# Editing a minibinder against 4-hydroxybenzoate synthetase

A surface that mixes oily and charged side chains poses a double problem: a binder must cover the nonpolar groups without leaving polar ones stripped of water and unpaired. This site on 4-hydroxybenzoate synthetase from Mergibacter septicus was such a surface, with leucines and aromatic rings set among acids and an arginine. The structures and binding outcomes described here all came from computation, not experiment.

Target sequence: MLRKELELDYYRTWLQQDDWQREFSFLPQKIRVWLEEQNSLTAKLKLYFPELQVHLISEGWIKAEKINADGWLREVILKHRARKLVFAQTFIPEKTANSVAKPLLSIGAKPIGEWLFKQKLRREDLKWKQDPISGNYARKSRLKILGQPLEVSEMFFNLEDY

Starting 65-residue minibinder: DEEDEIIEILKFVIEQIKELLERFARKRRKGGEGSEEYAKKLIKYIIFYIKFIEKILKKYFKKNQ

Predicted structure:
């Protein structure tokens, strides 16, 4: 119980740290194909990991001090059997959540990618980082649906072994 | 036991800080060869792990009130 809470706090704190970079050309190709995936990451994961499951960690309204706005935060862990693959955070600012992204508030444990990629969306920013100790990679995407922003962050567990 | 689990986690985080400090020292000994950006990254992660220790202690201290 306590160890799992602290692990989640580590993932959350690390994803909040602003040490992102936008240059992908130095990454090994096997890593780059995942971090630069422009379509549904969930769909791609299912091709490689057919028993992919979404485990809902938390969801709810929060106040994001860094952007001085309220929003909806959804956190999941994507697993294949007992293997954790991705810790993902989707932050939906209040205006977006009350308009174009309203259906996401009730999606629960269902994969967000299925709904998201049916929408007319535009990726505006994509950045990545790597923990120098664990070697784990993460990416952060800023997306817009009909001009309304949302943000998705994914921490990949042991991406080199996919 | 919860106290033992916290101690183990703190020891693990401290070992990460030690590793990052050793990498930083090696980078400094090479003298200007390495990128200043890499050294700044190592310091940023040392600070990250130190702040994470503070977070763990705050949770433990809060639970014991």
């Amino acid at each position: 119980m306590l160890r799992k809470e602290l692990e989640l706090d580590y993932y959350r704190t690390w994803l909040q740290q602003d040490d992102w970079q936008r240059e992908f050309s130095f990454l090994p190709q096997k890593i780059r194909v995942w971090l630069e995936e422009q379509n549904s990451l969930t769909a791609k994961l299912k091709l490689y990991f057919p028993e992919l499951q979404v485990h809902l960690i938390s969801e709810g309204w929060i106040k994001a001090e860094k952007i001085n706005a309220d929003g909806w935060l959804r956190e999941v862990i994507l697993k294949h059997r007992a293997r954790k693959l991705v810790f993902a955070q989707t932050f939906i600012p209040e205006k977006t959540a009350n308009s174009v992204a309203k259906p996401l508030l009730s999606i629960g444990a269902k994969p967000i990618g299925e709904w998201l990629f049916k929408q007319k969306l535009r990726r505006e920013d994509l950045k990545w980082k790597q923990d120098p100790i664990s070697g784990n990679y993460a990416r952060k995407s800023r997306l817009k649906i009909l001009g309304q922003p949302l943000e998705v962050s994914e921490m990949f567990f042991n991406l080199e072994d996919y | 036991d919860e106290e033992d689990e916290i101690i183990e986690i703190l020891k693990f985080v401290i070992e990460q800080i030690k590793e990052l400090l050793e990498r930083f020292a090696r980078k400094r000994r090479k003298g200007g060869e390495g990128s200043e950006e890499y050294a700044k990254k190592l310091i940023k992660y040392i600070i990250f792990y130190i702040k994470f220790i503070e977070k763990i202690l705050k949770k433990y201290f809060k639970k014991n009130q």

Binder helix 1 initially met target L2, R3 and L6 at one end, and the loop carrying target P132 and I133 farther along. Helix 2 laid Y45, F48, Y49 and F52 across the region around target Y10 and W14. Each candidate was made from, and compared with, the working design, the best sequence up to that point. Residues belong to the binder unless marked as the target's.

## R23W/F48Q/F52I

Predicted affinity was much lower with R23W/F48Q/F52I, and no reliable binding geometry emerged. R23 had hydrogen-bonded to the backbone of target P132, F48 had rested against target Y10, T13, W14 and Q17, and F52 against target D9 and Y10. Removing both rings plausibly cost considerable packing, though the edits could not be judged separately.

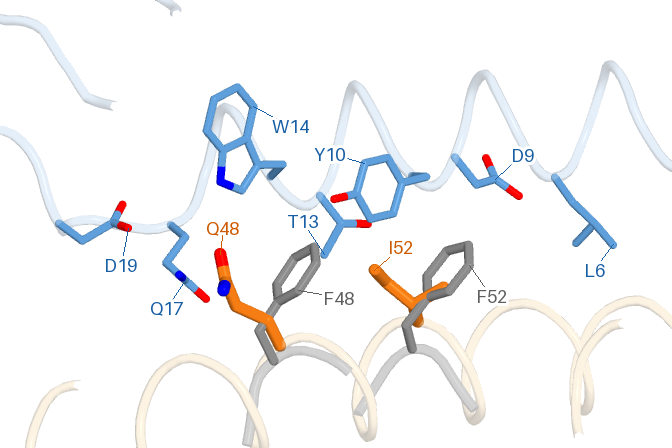
F48Q and F52I laid onto the earlier design's pose near target D9, Y10 and W14, with old side chains gray, new ones orange and target residues blue. Dashes in these pictures mark polar contacts in a single prediction; some don't hold up in repeat predictions, and the text doesn't count them.

## E8V/R23F/F48L

The E8V/R23F/F48L candidate was predicted to bind far more weakly and could not be placed with confidence. E8 had only grazed target R3, making positions 23 and 48 the likelier causes. Leucine preserved the nonpolar character of F48, but not its broad, flat face.

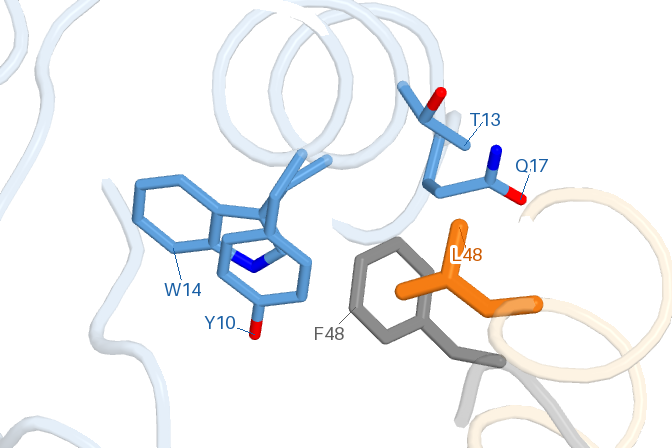
F48L beside target Y10, T13, W14 and Q17.

## E2D/I6F/V13I

Computed binding went up with E2D/I6F/V13I, which became the working design. I6 had touched only target L2, whereas the larger F6 also reached target L6, perhaps covering these leucines better. The shorter D2 scarcely met target L2, and position 13 made no lasting contact before or after. Elsewhere, F52 gained packing against target T13 and K59 a salt bridge to target E5, while K55 lost its packing against target D9.

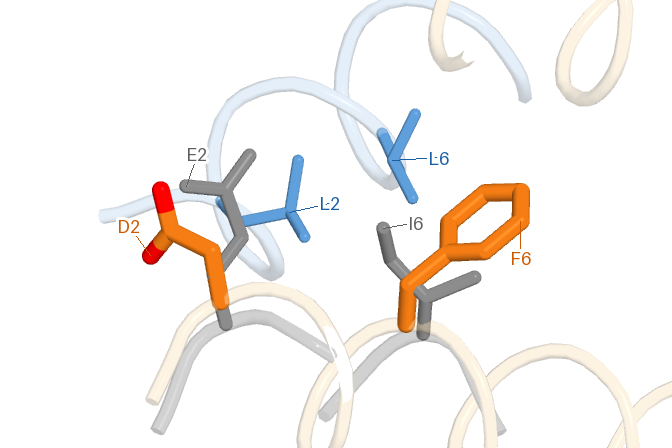
I6F and E2D near target L2 and L6.

## F48S/F52Y/K55F

With F48S/F52Y/K55F, the modelled interaction got much weaker, leaving no dependable pose. Serine was too small to fill the space F48 had occupied, and phenylalanine could not reproduce the hydrogen bond from K55 to target T13. Either loss might have mattered, as might the hydroxyl added to the ring at position 52.

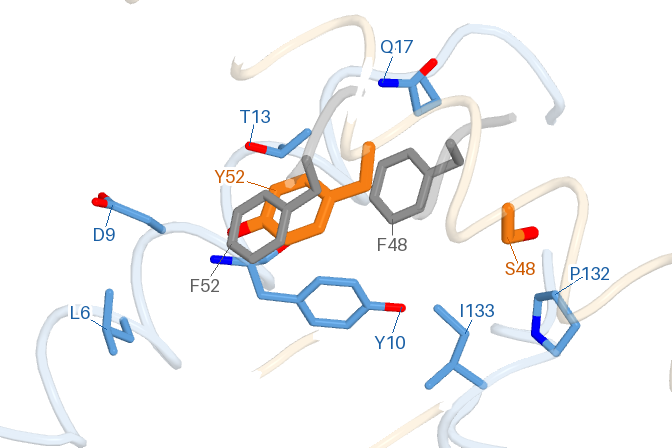
F52Y and F48S with target D9, Y10, T13 and Q17.

## E5D/Q16T

E5D/Q16T was expected to hurt binding. E5 had touched target L2 and hydrogen-bonded to the backbone of target R3; the shorter D5 merely leaned against that arginine. T16 kept the contact with target I133. E8 gained a salt bridge to target R3, but this apparently did not offset the losses, which included packing between F6 and target L6.

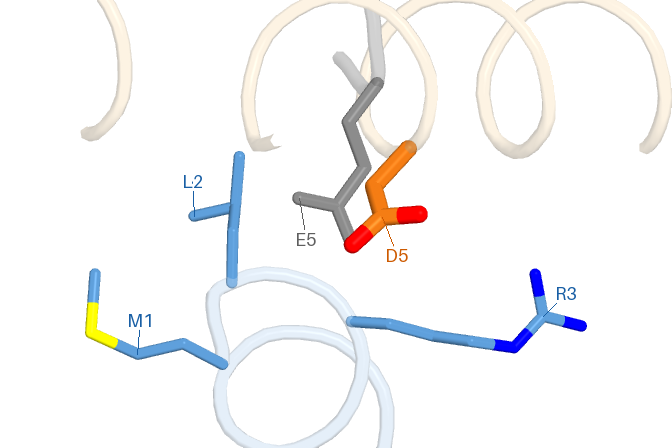
E5D next to target M1, L2 and R3.

## F6V/L20Y/K41M

Computed binding went down with F6V/L20Y/K41M. V6 kept target L2 but no longer reached target L6, although Y60 now touched both. Y20 met target P132 and I133 as leucine had, and M41 lost a marginal contact with target Q130. F52 also parted from target T13, so no single cause stood out.

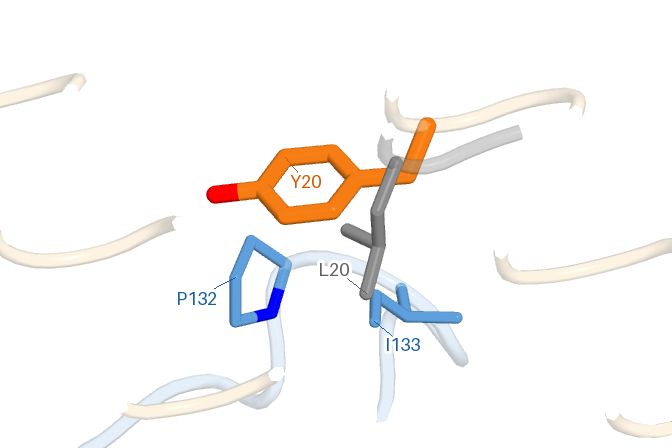
L20Y near target P132 and I133, with the old binder laid onto the new pose.

## I9V/R23D/F48Y

Predicted affinity fell sharply with I9V/R23D/F48Y, and the binder's placement became uncertain. The edits trimmed a side chain lying against target R3 and L6, reversed the charge at position 23, and added a hydroxyl to F48. Keeping an aromatic ring at 48 was not enough in this combination.

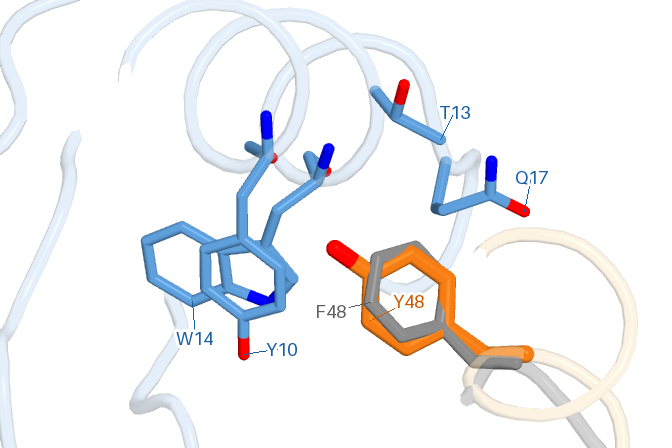
F48Y among target Y10, T13, W14 and Q17.

## E19R/K55Y

E19R/K55Y left predicted affinity about the same and was not kept. R19 lost the contact E19 had made with target I133, and E5 lost touch with target L2. Y55 exchanged lysine's hydrogen bond to target T13 for packing and a hydrogen bond with target D9. Gains and losses may have cancelled.

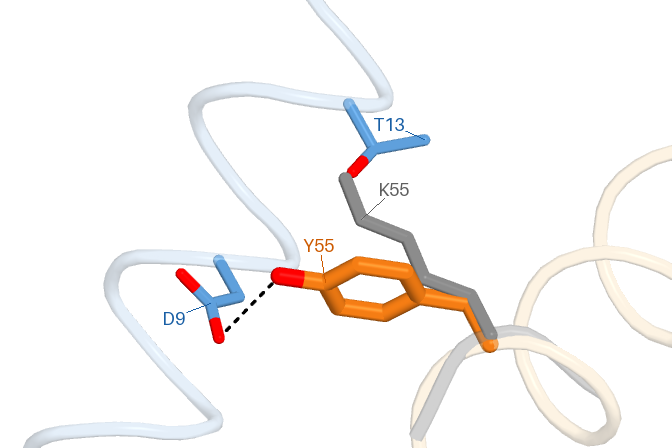
K55Y alongside target D9 and T13.

## D4E/Y49L

The D4E/Y49L candidate was predicted to bind more tightly and became the working design. Position 4 had no steady target contact in either form. Y49 had hydrogen-bonded to target Y10 and D131 and packed against target Y10 and I133; leucine kept only the isoleucine contact.

The surrounding interface also shifted. Y45 gained a hydrogen bond to target Y10, F12 reached target I133 as L20 left it, and R23 lost its backbone hydrogen bond. E5 traded its backbone bond to target R3 for a salt bridge. The smaller leucine may have let the helices settle more favorably, with Y45 satisfying the polar groups that Y49 had released.

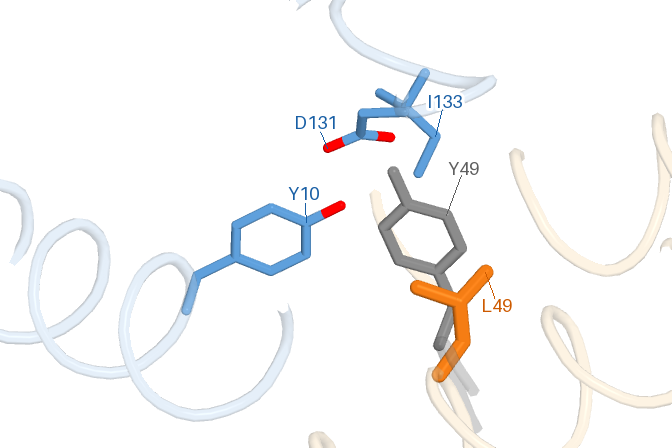
Y49L with target Y10, D131 and I133.

## E19R/Y45Q

The modelled interaction became far weaker with E19R/Y45Q. Neither residue at position 19 made steady contact, and E19R had been tolerated alongside K55Y, which pointed toward Y45Q. Tyrosine had hydrogen-bonded to target Y10 and D131 while lying against target P132 and I133. Glutamine retained only the proline contact, and F12 lost target I133 as well.

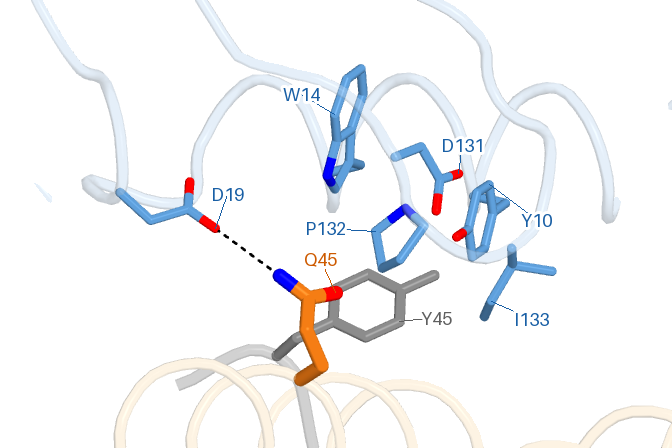
Y45Q near target Y10, D131, P132 and I133.

## Y45Q/I47T/K59F

Y45Q/I47T/K59F was expected to hurt binding severely, and it yielded no trustworthy pose. Besides removing the tyrosine, it eliminated the positive charge through which K59 had paired with target E5 and D9. I47 had made no steady target contact, though threonine might have made its helix less stable.

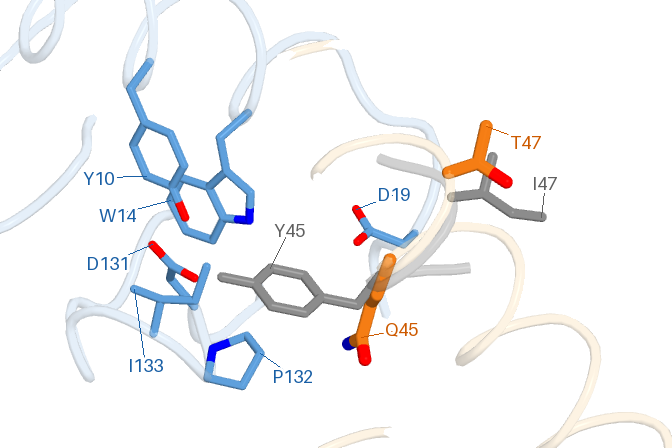
Y45Q and I47T, shown with target Y10, W14, D131 and P132.

## E5D/K55Y/K63R

Predicted affinity was higher with E5D/K55Y/K63R, and all three edits were carried forward. D5 preserved the packing and salt bridge with target R3, which E8 now also paired with. Y55 again left target T13 to pack and hydrogen-bond with target D9, while R63 maintained lysine's salt bridge to target E5.

E5D and K55Y had each appeared earlier without benefit. This time E5 had no backbone hydrogen bond to lose, which may have made shortening it less costly, but no edit's contribution was isolated.

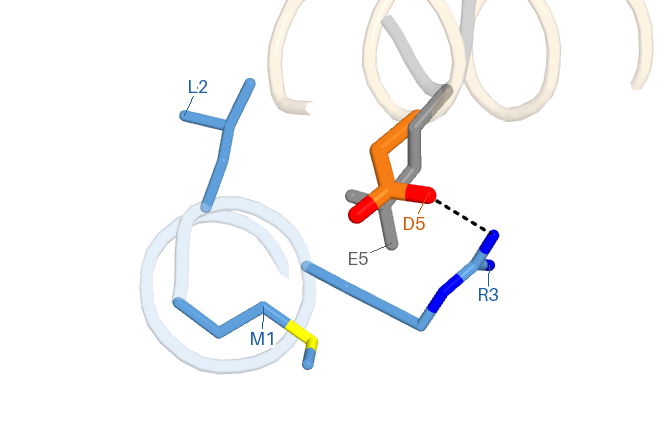
E5D beside target M1, L2 and R3.

## F6M/I56V

Computed binding rose with F6M/I56V, giving a new working design. By then F6 only brushed target L2 and L6, and M6 brushed only the former. V56 met target L6 as isoleucine had. These contacts explained little, but a small repositioning may have helped: D5 gained a hydrogen bond to the backbone of target R3 and R63 reached target L2, although F52 lost target T13.

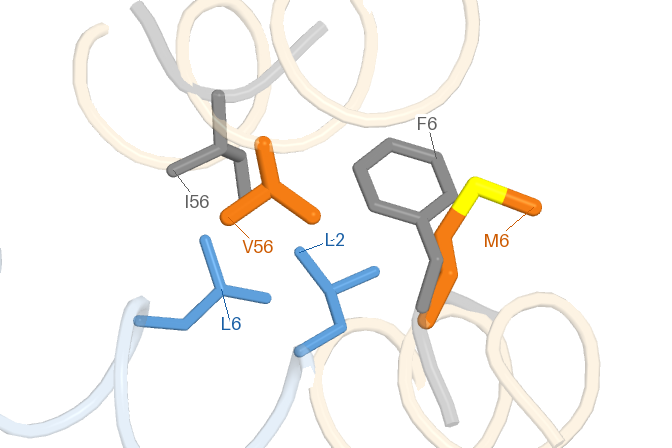
I56V and F6M near target L2 and L6.

## I9V/Q16T

The modelled interaction was essentially unchanged by I9V/Q16T, so the working design stayed as it was. V9 kept target L6 but fell short of target R3, and T16 touched target I133 as glutamine had. Both edits had occurred in candidates with lower predicted affinity, yet they were tolerated together here.

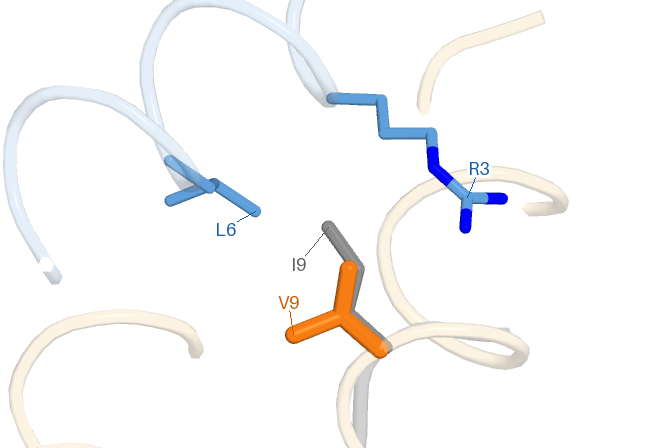
I9V next to target R3 and L6.

## D1S/L10A/R26D

The D1S/L10A/R26D candidate was predicted to bind much more weakly. None of these positions touched the target steadily, before or after, so their contacts could not explain the result. D5 lost its backbone hydrogen bond to target R3, and I9 its packing against that residue. An indirect effect, such as looser packing between the binder's helices after L10A, was possible.

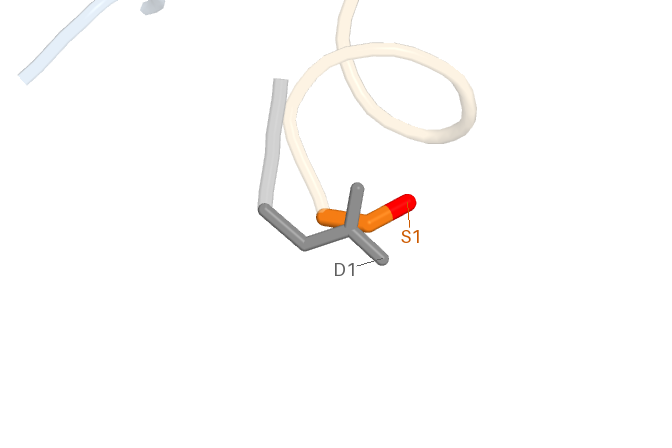
D1S, with no target residue close enough to be drawn.

## D5E/Y45K

Computed binding dropped steeply with D5E/Y45K. E5 kept the contacts with target R3 and added target L2. K45 hydrogen-bonded to target Y10, formed a salt bridge with target D131 and still touched target P132 and I133. L20 and R23 regained contacts with that loop, while D2 lost target L2 and F12 lost target I133. These exchanges did not clearly account for so large a drop; a flexible, charged chain may have been a poor substitute for a rigid ring, even with the same partners.

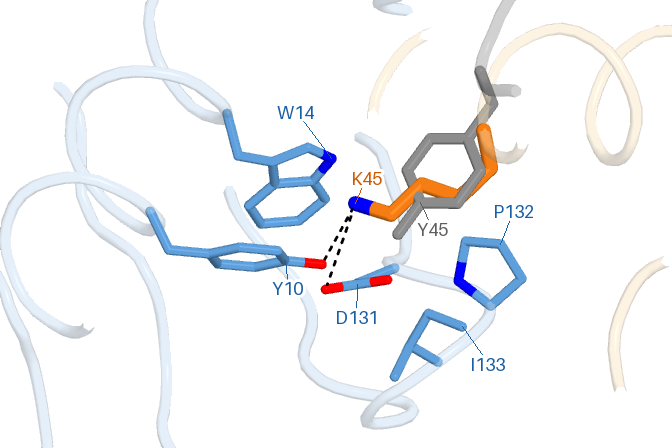
Y45K among target Y10, W14, D131, P132 and I133.

## The resulting design and what the target favored

The best design was the one obtained with F6M/I56V, and its predicted affinity was far higher than at the start. It carried E2D/D4E/E5D/I6M/V13I/Y49L/K55Y/I56V/K63R, and its interface was modelled with confidence.

Final sequence: DDEEDMIEILKFIIEQIKELLERFARKRRKGGEGSEEYAKKLIKYIIFLIKFIEYVLKKYFKRNQ

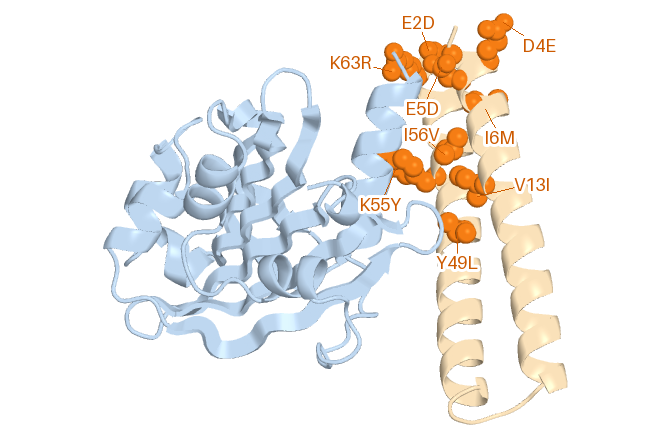
The whole final complex, with the target pale blue, the binder pale orange and side chains that differ from the start as orange spheres.

The predictions favored an aromatic center on helix 2. Y45 combined ring packing against target P132 and I133 with hydrogen bonds to target Y10 and D131, while F48 and F52 covered the target helix around its Y10. Nonpolar side chains flanked this center, with L49 and F12 on target I133 and I9 and V56 on target L6. Greater bulk was not needed at positions 6, 49 or 56.

Toward the edge, the predictions favored complementary polar groups: acidic D5 and E8 facing target R3, basic K59 and R63 facing target E5, and both K59 and Y55 engaging target D9.

They argued against replacing Y45 with a flexible polar residue or altering F48. Every candidate that did so had far lower predicted affinity, although each carried other edits too. Removing the charge at K59 was also suspect, as was assuming that positions without target contacts, such as L10 and R26, were free to change.